# Designing a minibinder against NrdC

This site on NrdC asks a binder to handle several kinds of chemistry at once. Proline and tyrosine rings offer nonpolar surface, but around them lie charged side chains, hydroxyls and backbone groups, which are costly to take out of water unless they find new partners.

Target sequence: MSKSPGGTVIYTRTGCPYCTKIKEVYNMNGWTFTEYQLNVQYTRAQFKQEFGPNATFPQVVINGQKMGGCTETVKYLRESKLL

Starting minibinder, 74 residues: LSREEMEALYAEFIRRYEREKAKSDNELEVMERIAREILEAHGLSADPSDLERFINHAMEFADEMADLGQRLLN

The two are predicted to dock like this:
Amino acid sequence: MSKSPGGTVIYTRTGCPYCTKIKEVYNMNGWTFTEYQLNVQYTRAQFKQEFGPNATFPQVVINGQKMGGCTETVKYLRESKLL
Amino acid sequence: LSREEMEALYAEFIRRYEREKAKSDNELEVMERIAREILEAHGLSADPSDLERFINHAMEFADEMADLGQRLLN
């Protein structure tokens, strides 16, 4: 039974290939997450306020810590020996 | 590169991706190959985080252009 990275929130939008990728990583490992979708749970203005004006999708938060996008999150998971 | 120059690269990405997307089930693999080729051809860094950022910006650019065109048609 593999370890879980903990409480994860993923901020996504429609038409976002890296959003699909990070969700696939989680699903393949049996890890759960909460998904917030642009214009469903938050607006673009709120996104820029929270993550900065140059932030791209996705944005991943694990146990309250902002990881960045898909690439940074996968790097973190590997460095933590969860992947 | 200037904003205008980067937008030209995003437009090139979109044109190439639209041409190639129907031929593969691995959408992201196609996107990354095209992005890498464009970035490398222009002497720009193409590590994994650069690819993700470029593709995201190119897709955002495409959405903005599509929204603008739709409003003009309506």

All structures and binding outcomes here come from computation, with no experimental measurement. The binder meets the target through its second and third helices. Each variant is made from, and compared with, the best design so far, called the parent. Edits always refer to binder residues.

## E52D and D63I

With E52D and D63I, both in helix 3, computed binding drops sharply. The parent's E52 rests against target Y18 and C70 and hydrogen-bonds to the backbone of C70 and T71 and the T71 side chain. Binder D63 forms a salt bridge with target R13. One edit shortens an acid and the other removes one, but the model cannot place the variant reliably, so either could be responsible. The parent stays.

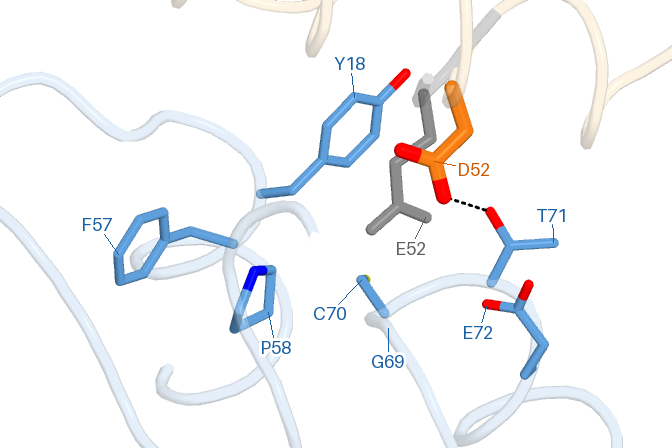
E52D, with the old side chain in gray, the new one in orange and target residues, including Y18, C70 and T71, in blue. Dashes in these pictures mark polar contacts in a single prediction; the text follows the consensus of the predictions, so the two can differ.

## L28I and E32D

The helix 2 edits L28I and E32D make the modelled interface deteriorate. Binder L28 lies against target P17, Y18 and K21, whereas isoleucine, branching nearer the backbone, misses K21. The shorter D32 keeps the hydrogen bond to target Y18 but loses its packing there, and binder H57 comes away from target T56. Thinner packing is a plausible cause, and neither edit is kept.

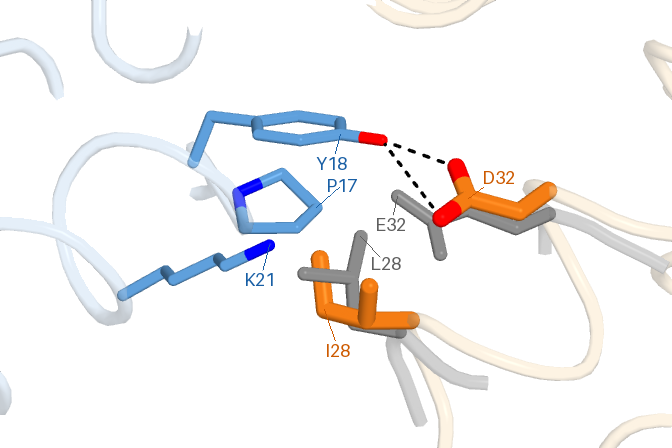
L28I and E32D beside target P17, Y18 and K21.

## S49A and E60N

S49A and E60N, in helix 3, leave the design less likely to bind, by the model. Binder position 49 only grazes the target as either serine or alanine. E60, however, forms salt bridges with target R13 and R44, while the neutral, shorter asparagine hardly reaches R13. Lost charge pairing is the likelier explanation. Both edits are dropped.

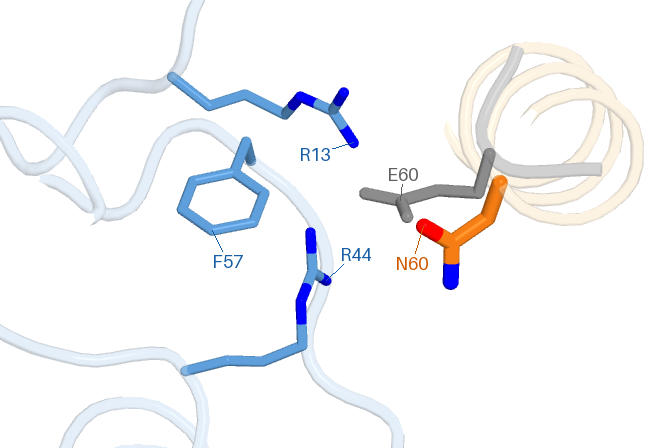
E60N with target R13, R44 and F57.

## L28Y and E60R

Combining L28Y with E60R sends computed binding far down. Tyrosine adds bulk where leucine fits against target P17, Y18 and K21, and arginine puts a positive charge where glutamate pairs with target R13 and R44. Crowding and repulsion are both possible, though there is no dependable complex to show either. The parent is retained.

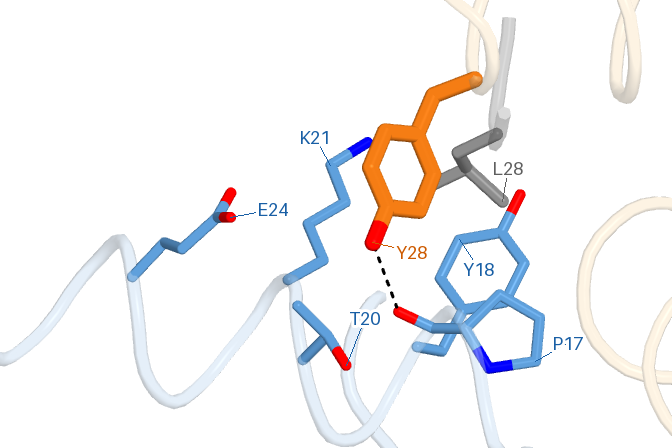
L28Y among target residues including P17, Y18 and K21.

## M31L and E52F

The modelled interface deteriorates severely with M31L and E52F. In the parent, M31 in helix 2 covers target P17, a contact leucine might or might not preserve. Phenylalanine at binder position 52 cannot make glutamate's side-chain hydrogen bonds to target C70 and T71, so it is the more drastic change. The variant's placement is uncertain, and it is discarded.

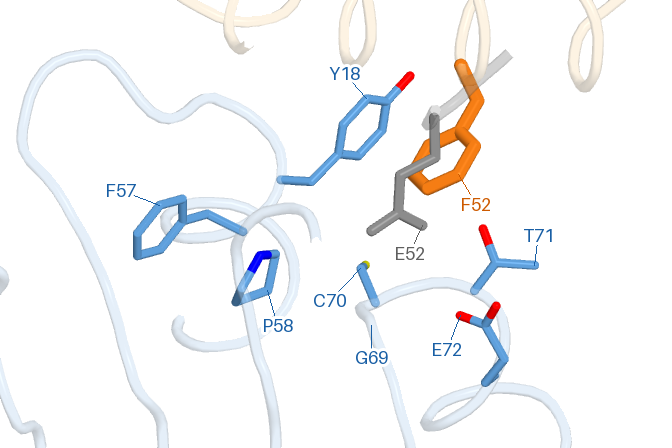
E52F near target Y18, C70 and T71.

## E52Q and I55V

E52Q and I55V, both in helix 3, make the design much less likely to bind, by the model. Q52 keeps the hydrogen bonds to target C70 and T71 and adds one to target E72. V55 still touches target Y18, though binder H57 loses target T56. These contacts do not explain so large a fall. Target C70 and T71 begin a helix, where backbone NH groups favor a negative partner, so the missing charge may matter. The parent stands.

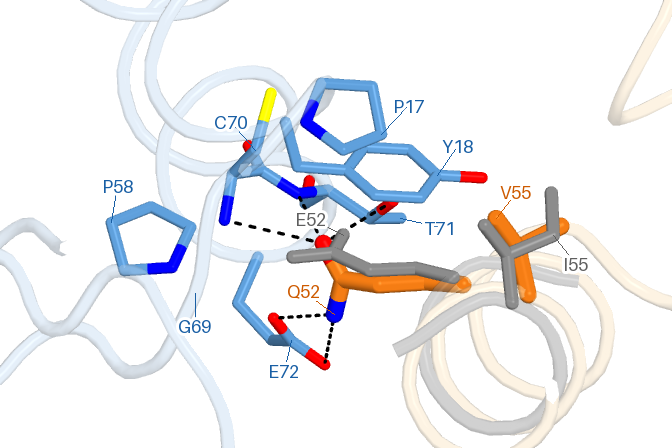
E52Q and I55V with target Y18, C70, T71 and E72.

## E32M and Q70I

Computed binding goes up with E32M and Q70I. Methionine gives up the hydrogen bond from binder position 32 to target Y18 and only brushes that residue, while binder H57 loses its contact with target T56. Binder position 70, in a loop, has no lasting target contact before or after. The contacts leave the gain unexplained, but both edits pass into the new parent.

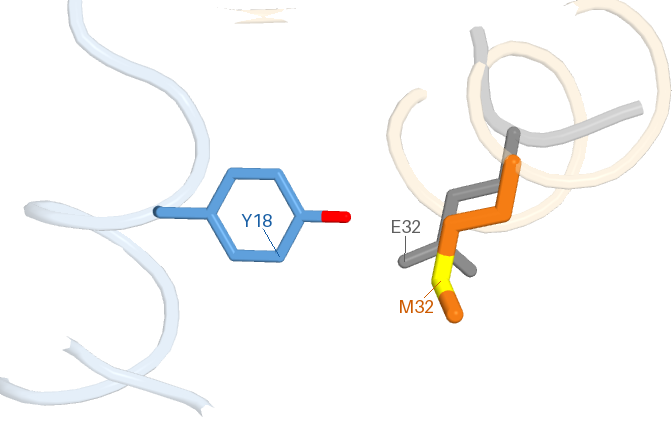
E32M next to target Y18.

## N56S and M59L

With N56S and M59L in helix 3, the modelled interface improves. Serine stays against target T56 but loses asparagine's hydrogen bond to the backbone of target F57. Leucine settles on target P17, where M59 has no consistent contact, and binder H57 regains target T56. Covering the nonpolar proline ring may outweigh the lost bond, although the edits' effects cannot be separated. Both are carried forward.

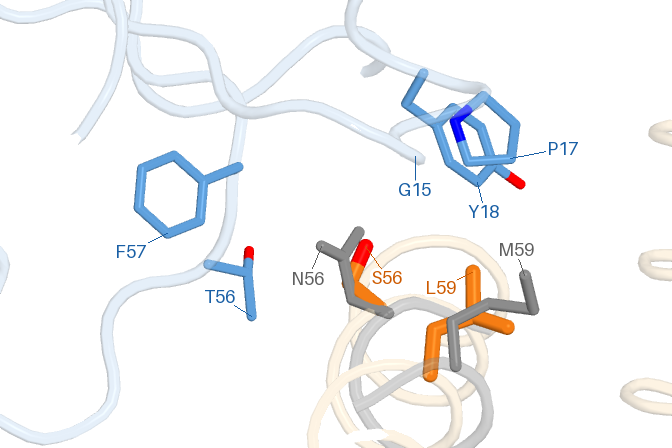
N56S and M59L with target P17, T56 and F57.

## E52F and H57D

E52F together with H57D lowers computed binding steeply. In this parent, E52 lies against target G69 as well as Y18 and C70, and H57 touches target T56 and hydrogen-bonds to the backbone of target N54. The variant has no trustworthy bound arrangement. E52F has now fared badly with different partners, which casts suspicion on the loss of glutamate's hydrogen bonds. The parent is unchanged.

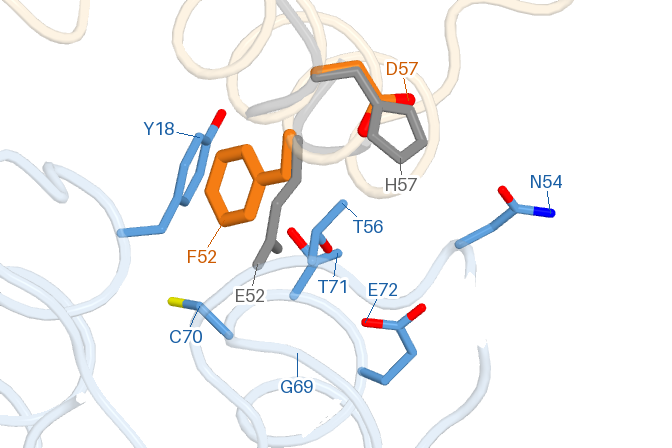
E52F and H57D laid onto the parent's pose, near target N54, T56, C70 and T71.

## D63E and L68R

After D63E and L68R, both in helix 3, the design is more likely to bind, by the model. E63 keeps the salt bridge to target R13, and binder position 68 makes no persistent target contact in either form. The longer acid may reach R13 more comfortably, or arginine may suit the binder's surface better than leucine, but the contacts cannot decide this. The variant becomes the parent.

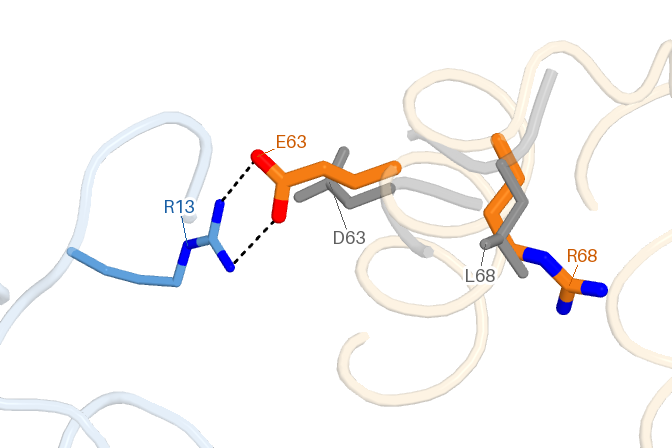
D63E and L68R, shown with target R13.

## E52R and E60D

E52R and E60D cause a large deterioration in the modelled interface. Arginine reverses the charge facing the helix start at target C70 and T71, and aspartate shortens the acid that reaches target R13 and R44. The reversal seems the harsher change, but the model settles on no reliable complex to confirm it. Neither edit is adopted.

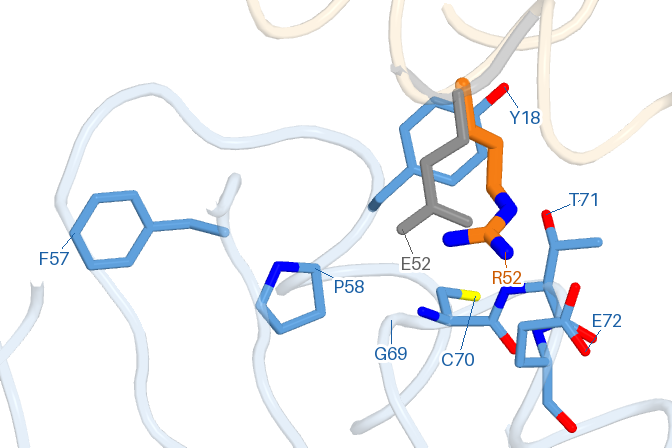
E52R superimposed on the parent's pose, beside target Y18, C70 and T71.

## L28M and R53Y

Computed binding holds about level with L28M and R53Y. In this parent, L28 contacts target Y18 and K21; methionine keeps Y18 and exchanges K21 for P17. In helix 3, tyrosine leans on target T56, where R53 only skims target N54 and T56. The rearranged packing brings no clear net gain, so the parent stays.

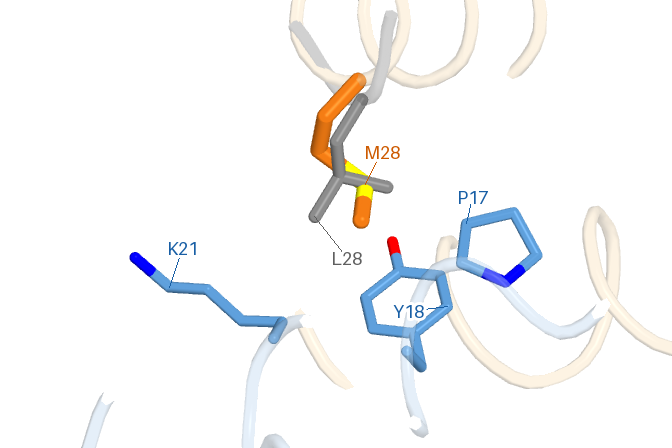
L28M with target P17, Y18 and K21.

## E52D and H57M

The variant carrying E52D and H57M is far less likely to bind, by the model. D52 still hydrogen-bonds to target T71 and gains a backbone hydrogen bond with target Y18, but it loses target G69 and C70 and sits near the like charge of target E72. M57 touches target T56, as histidine does. New contacts of binder E60 with target F57 and binder E63 with target R44 do not compensate. Aspartate appears too short for glutamate's role, and the variant is set aside.

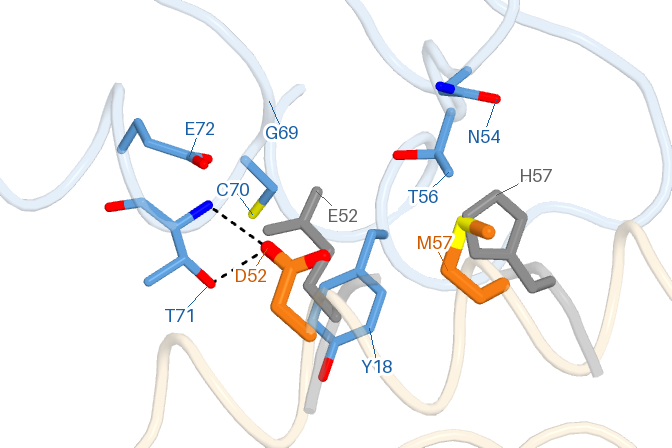
E52D and H57M with target Y18, T56, C70, T71 and E72.

## M32E and I55V

M32E and I55V leave computed binding essentially unchanged. The restored E32 again hydrogen-bonds to target Y18 and lies against it, and the smaller V55 still reaches that ring. Since valine seems tolerated here, E52Q becomes the likelier cause of the earlier loss with E52Q and I55V. The parent is kept.

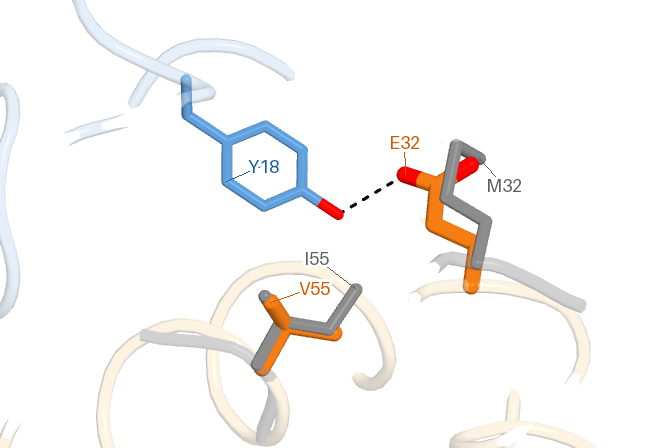
M32E and I55V around target Y18.

## M32E and R53K

Pairing M32E with R53K makes the design about as likely to bind as the parent, by the model. E32 recovers its hydrogen bond to target Y18, and K53 has only glancing contact with target T56 and E72. That bond appears to add little, and the two neutral reversals caution against crediting E32M alone for the earlier gain. Neither edit goes forward.

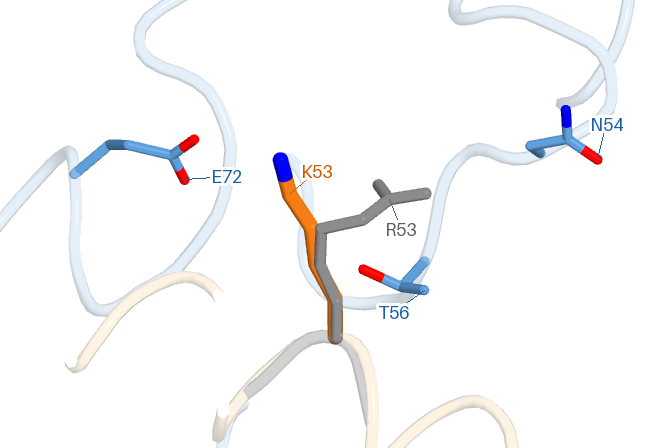
R53K near target N54, T56 and E72.

## M31V and S49Q

The modelled interface deteriorates with M31V and S49Q. Valine loses the hold that the longer methionine has on target P17, although binder E27 now touches that ring. Q49 gains packing and a hydrogen bond with target E72. These additions may not repay the loss of methionine's nonpolar cover, though neither edit is tested alone. The parent remains.

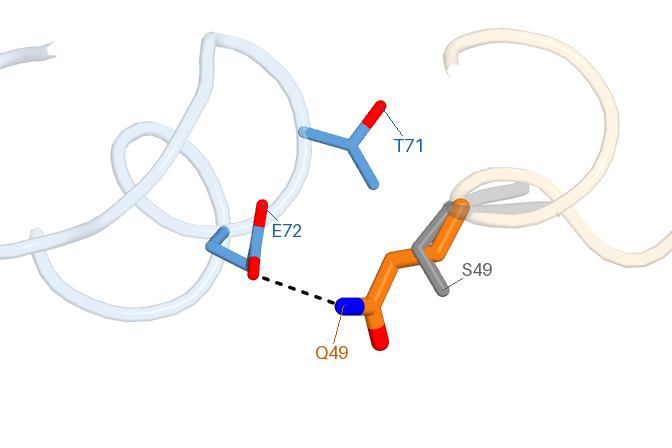
S49Q beside target T71 and E72.

## E52F and R53E

With E52F and R53E, computed binding falls a long way. No credible bound structure emerges, as with each earlier E52F variant. Binder R53 is peripheral and has tolerated tyrosine and lysine, so the lost hydrogen bonds from E52 to target C70 and T71 are the stronger suspect, though the new acid could contribute. Both edits are rejected.

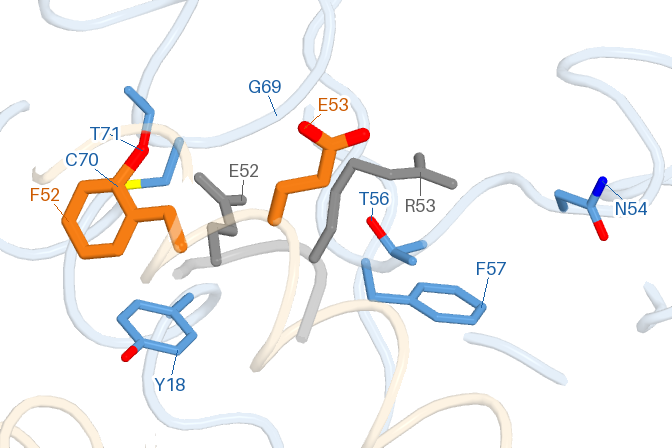
E52F and R53E with target Y18, N54, T56, C70 and T71.

## S49E and E52D

S49E and E52D make the modelled interface deteriorate greatly. E49 rests on target T71 and forms a salt bridge with target K75, while binder L28 gains target P17 and binder E60 gains target F57. D52, however, again loses target G69 and C70 and lies close to the negative target E72. The extra contacts apparently cannot replace glutamate's reach, and the parent is retained.

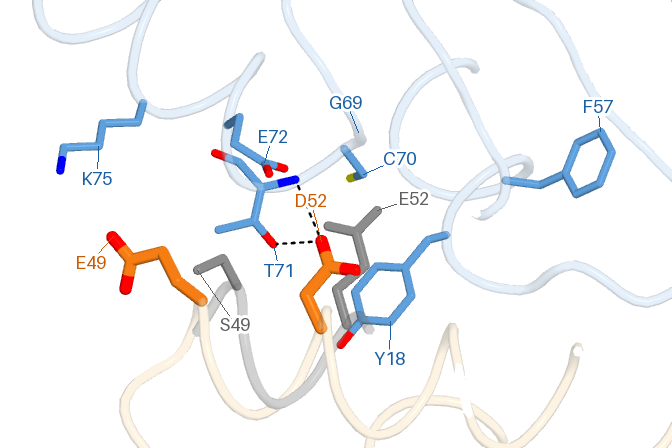
E52D and S49E with target C70, T71, E72 and K75.

## E52M and S56E

By the model, E52M and S56E leave the design much less likely to bind. Methionine has roughly glutamate's length but no carboxylate to offer target C70 and T71. S56E puts a larger, charged group where serine meets target T56. Either could hurt, and the variant cannot be positioned with confidence. Neither edit is kept.

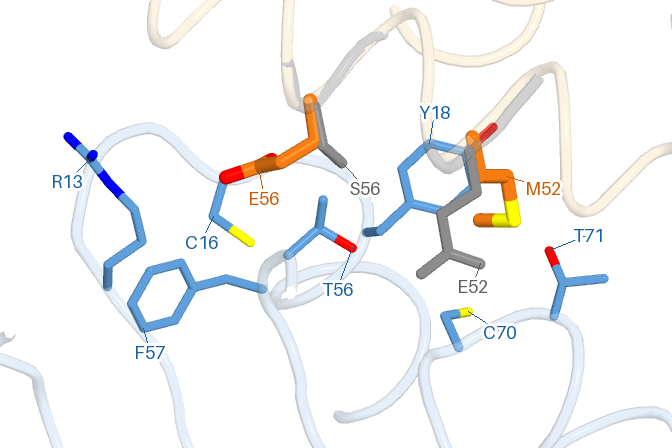
E52M and S56E overlaid on the parent's pose, with target Y18, T56, C70 and T71.

## The final design: E32M, N56S, M59L, D63E, L68R and Q70I

The best design overall is the parent established by D63E and L68R. Its computed binding is far above that of the start, and its interface is predicted with confidence.

Final sequence: LSREEMEALYAEFIRRYEREKAKSDNELEVMMRIAREILEAHGLSADPSDLERFISHALEFAEEMADRGIRLLN

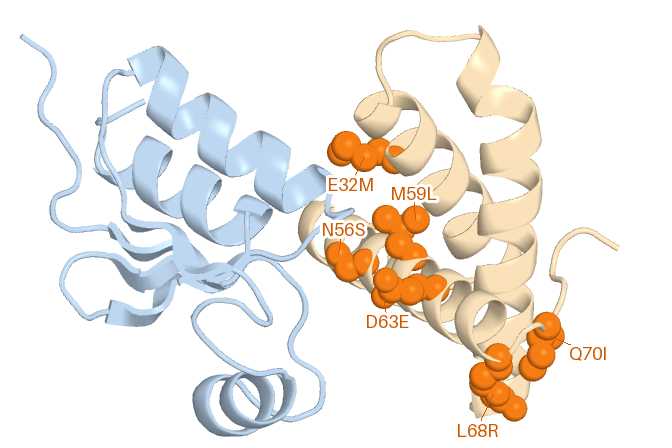
The whole final complex, with the target in pale blue, the binder in pale orange and side chains that differ from the start as orange spheres.

## What NrdC wants from a binder

Above all, the predictions favor glutamate at binder position 52, hydrogen-bonded to the helix start at target C70 and T71. Both charge and length seem to matter. Every variant with aspartate, glutamine, methionine, phenylalanine or arginine there shows a large fall in computed binding, although each also carries another edit.

They also favor acids at binder positions 60 and 63. The best design has glutamate at both, the first pairing with target R13 and R44 and the second with R13. Around target P17, Y18 and K21, the model prefers nonpolar side chains with enough reach, supplied by binder L28, M31, I55 and L59, with methionine at 28 and valine at 55 apparently tolerated. Binder S56 and H57 cover target T56, while binder positions 32 and 53 allow some variety.

The predictions argue against replacing binder E52, removing or reversing the charge at 60, and putting a short, branched side chain at 31. New contacts at the rim of the site do not appear to make up for lost ones at its center.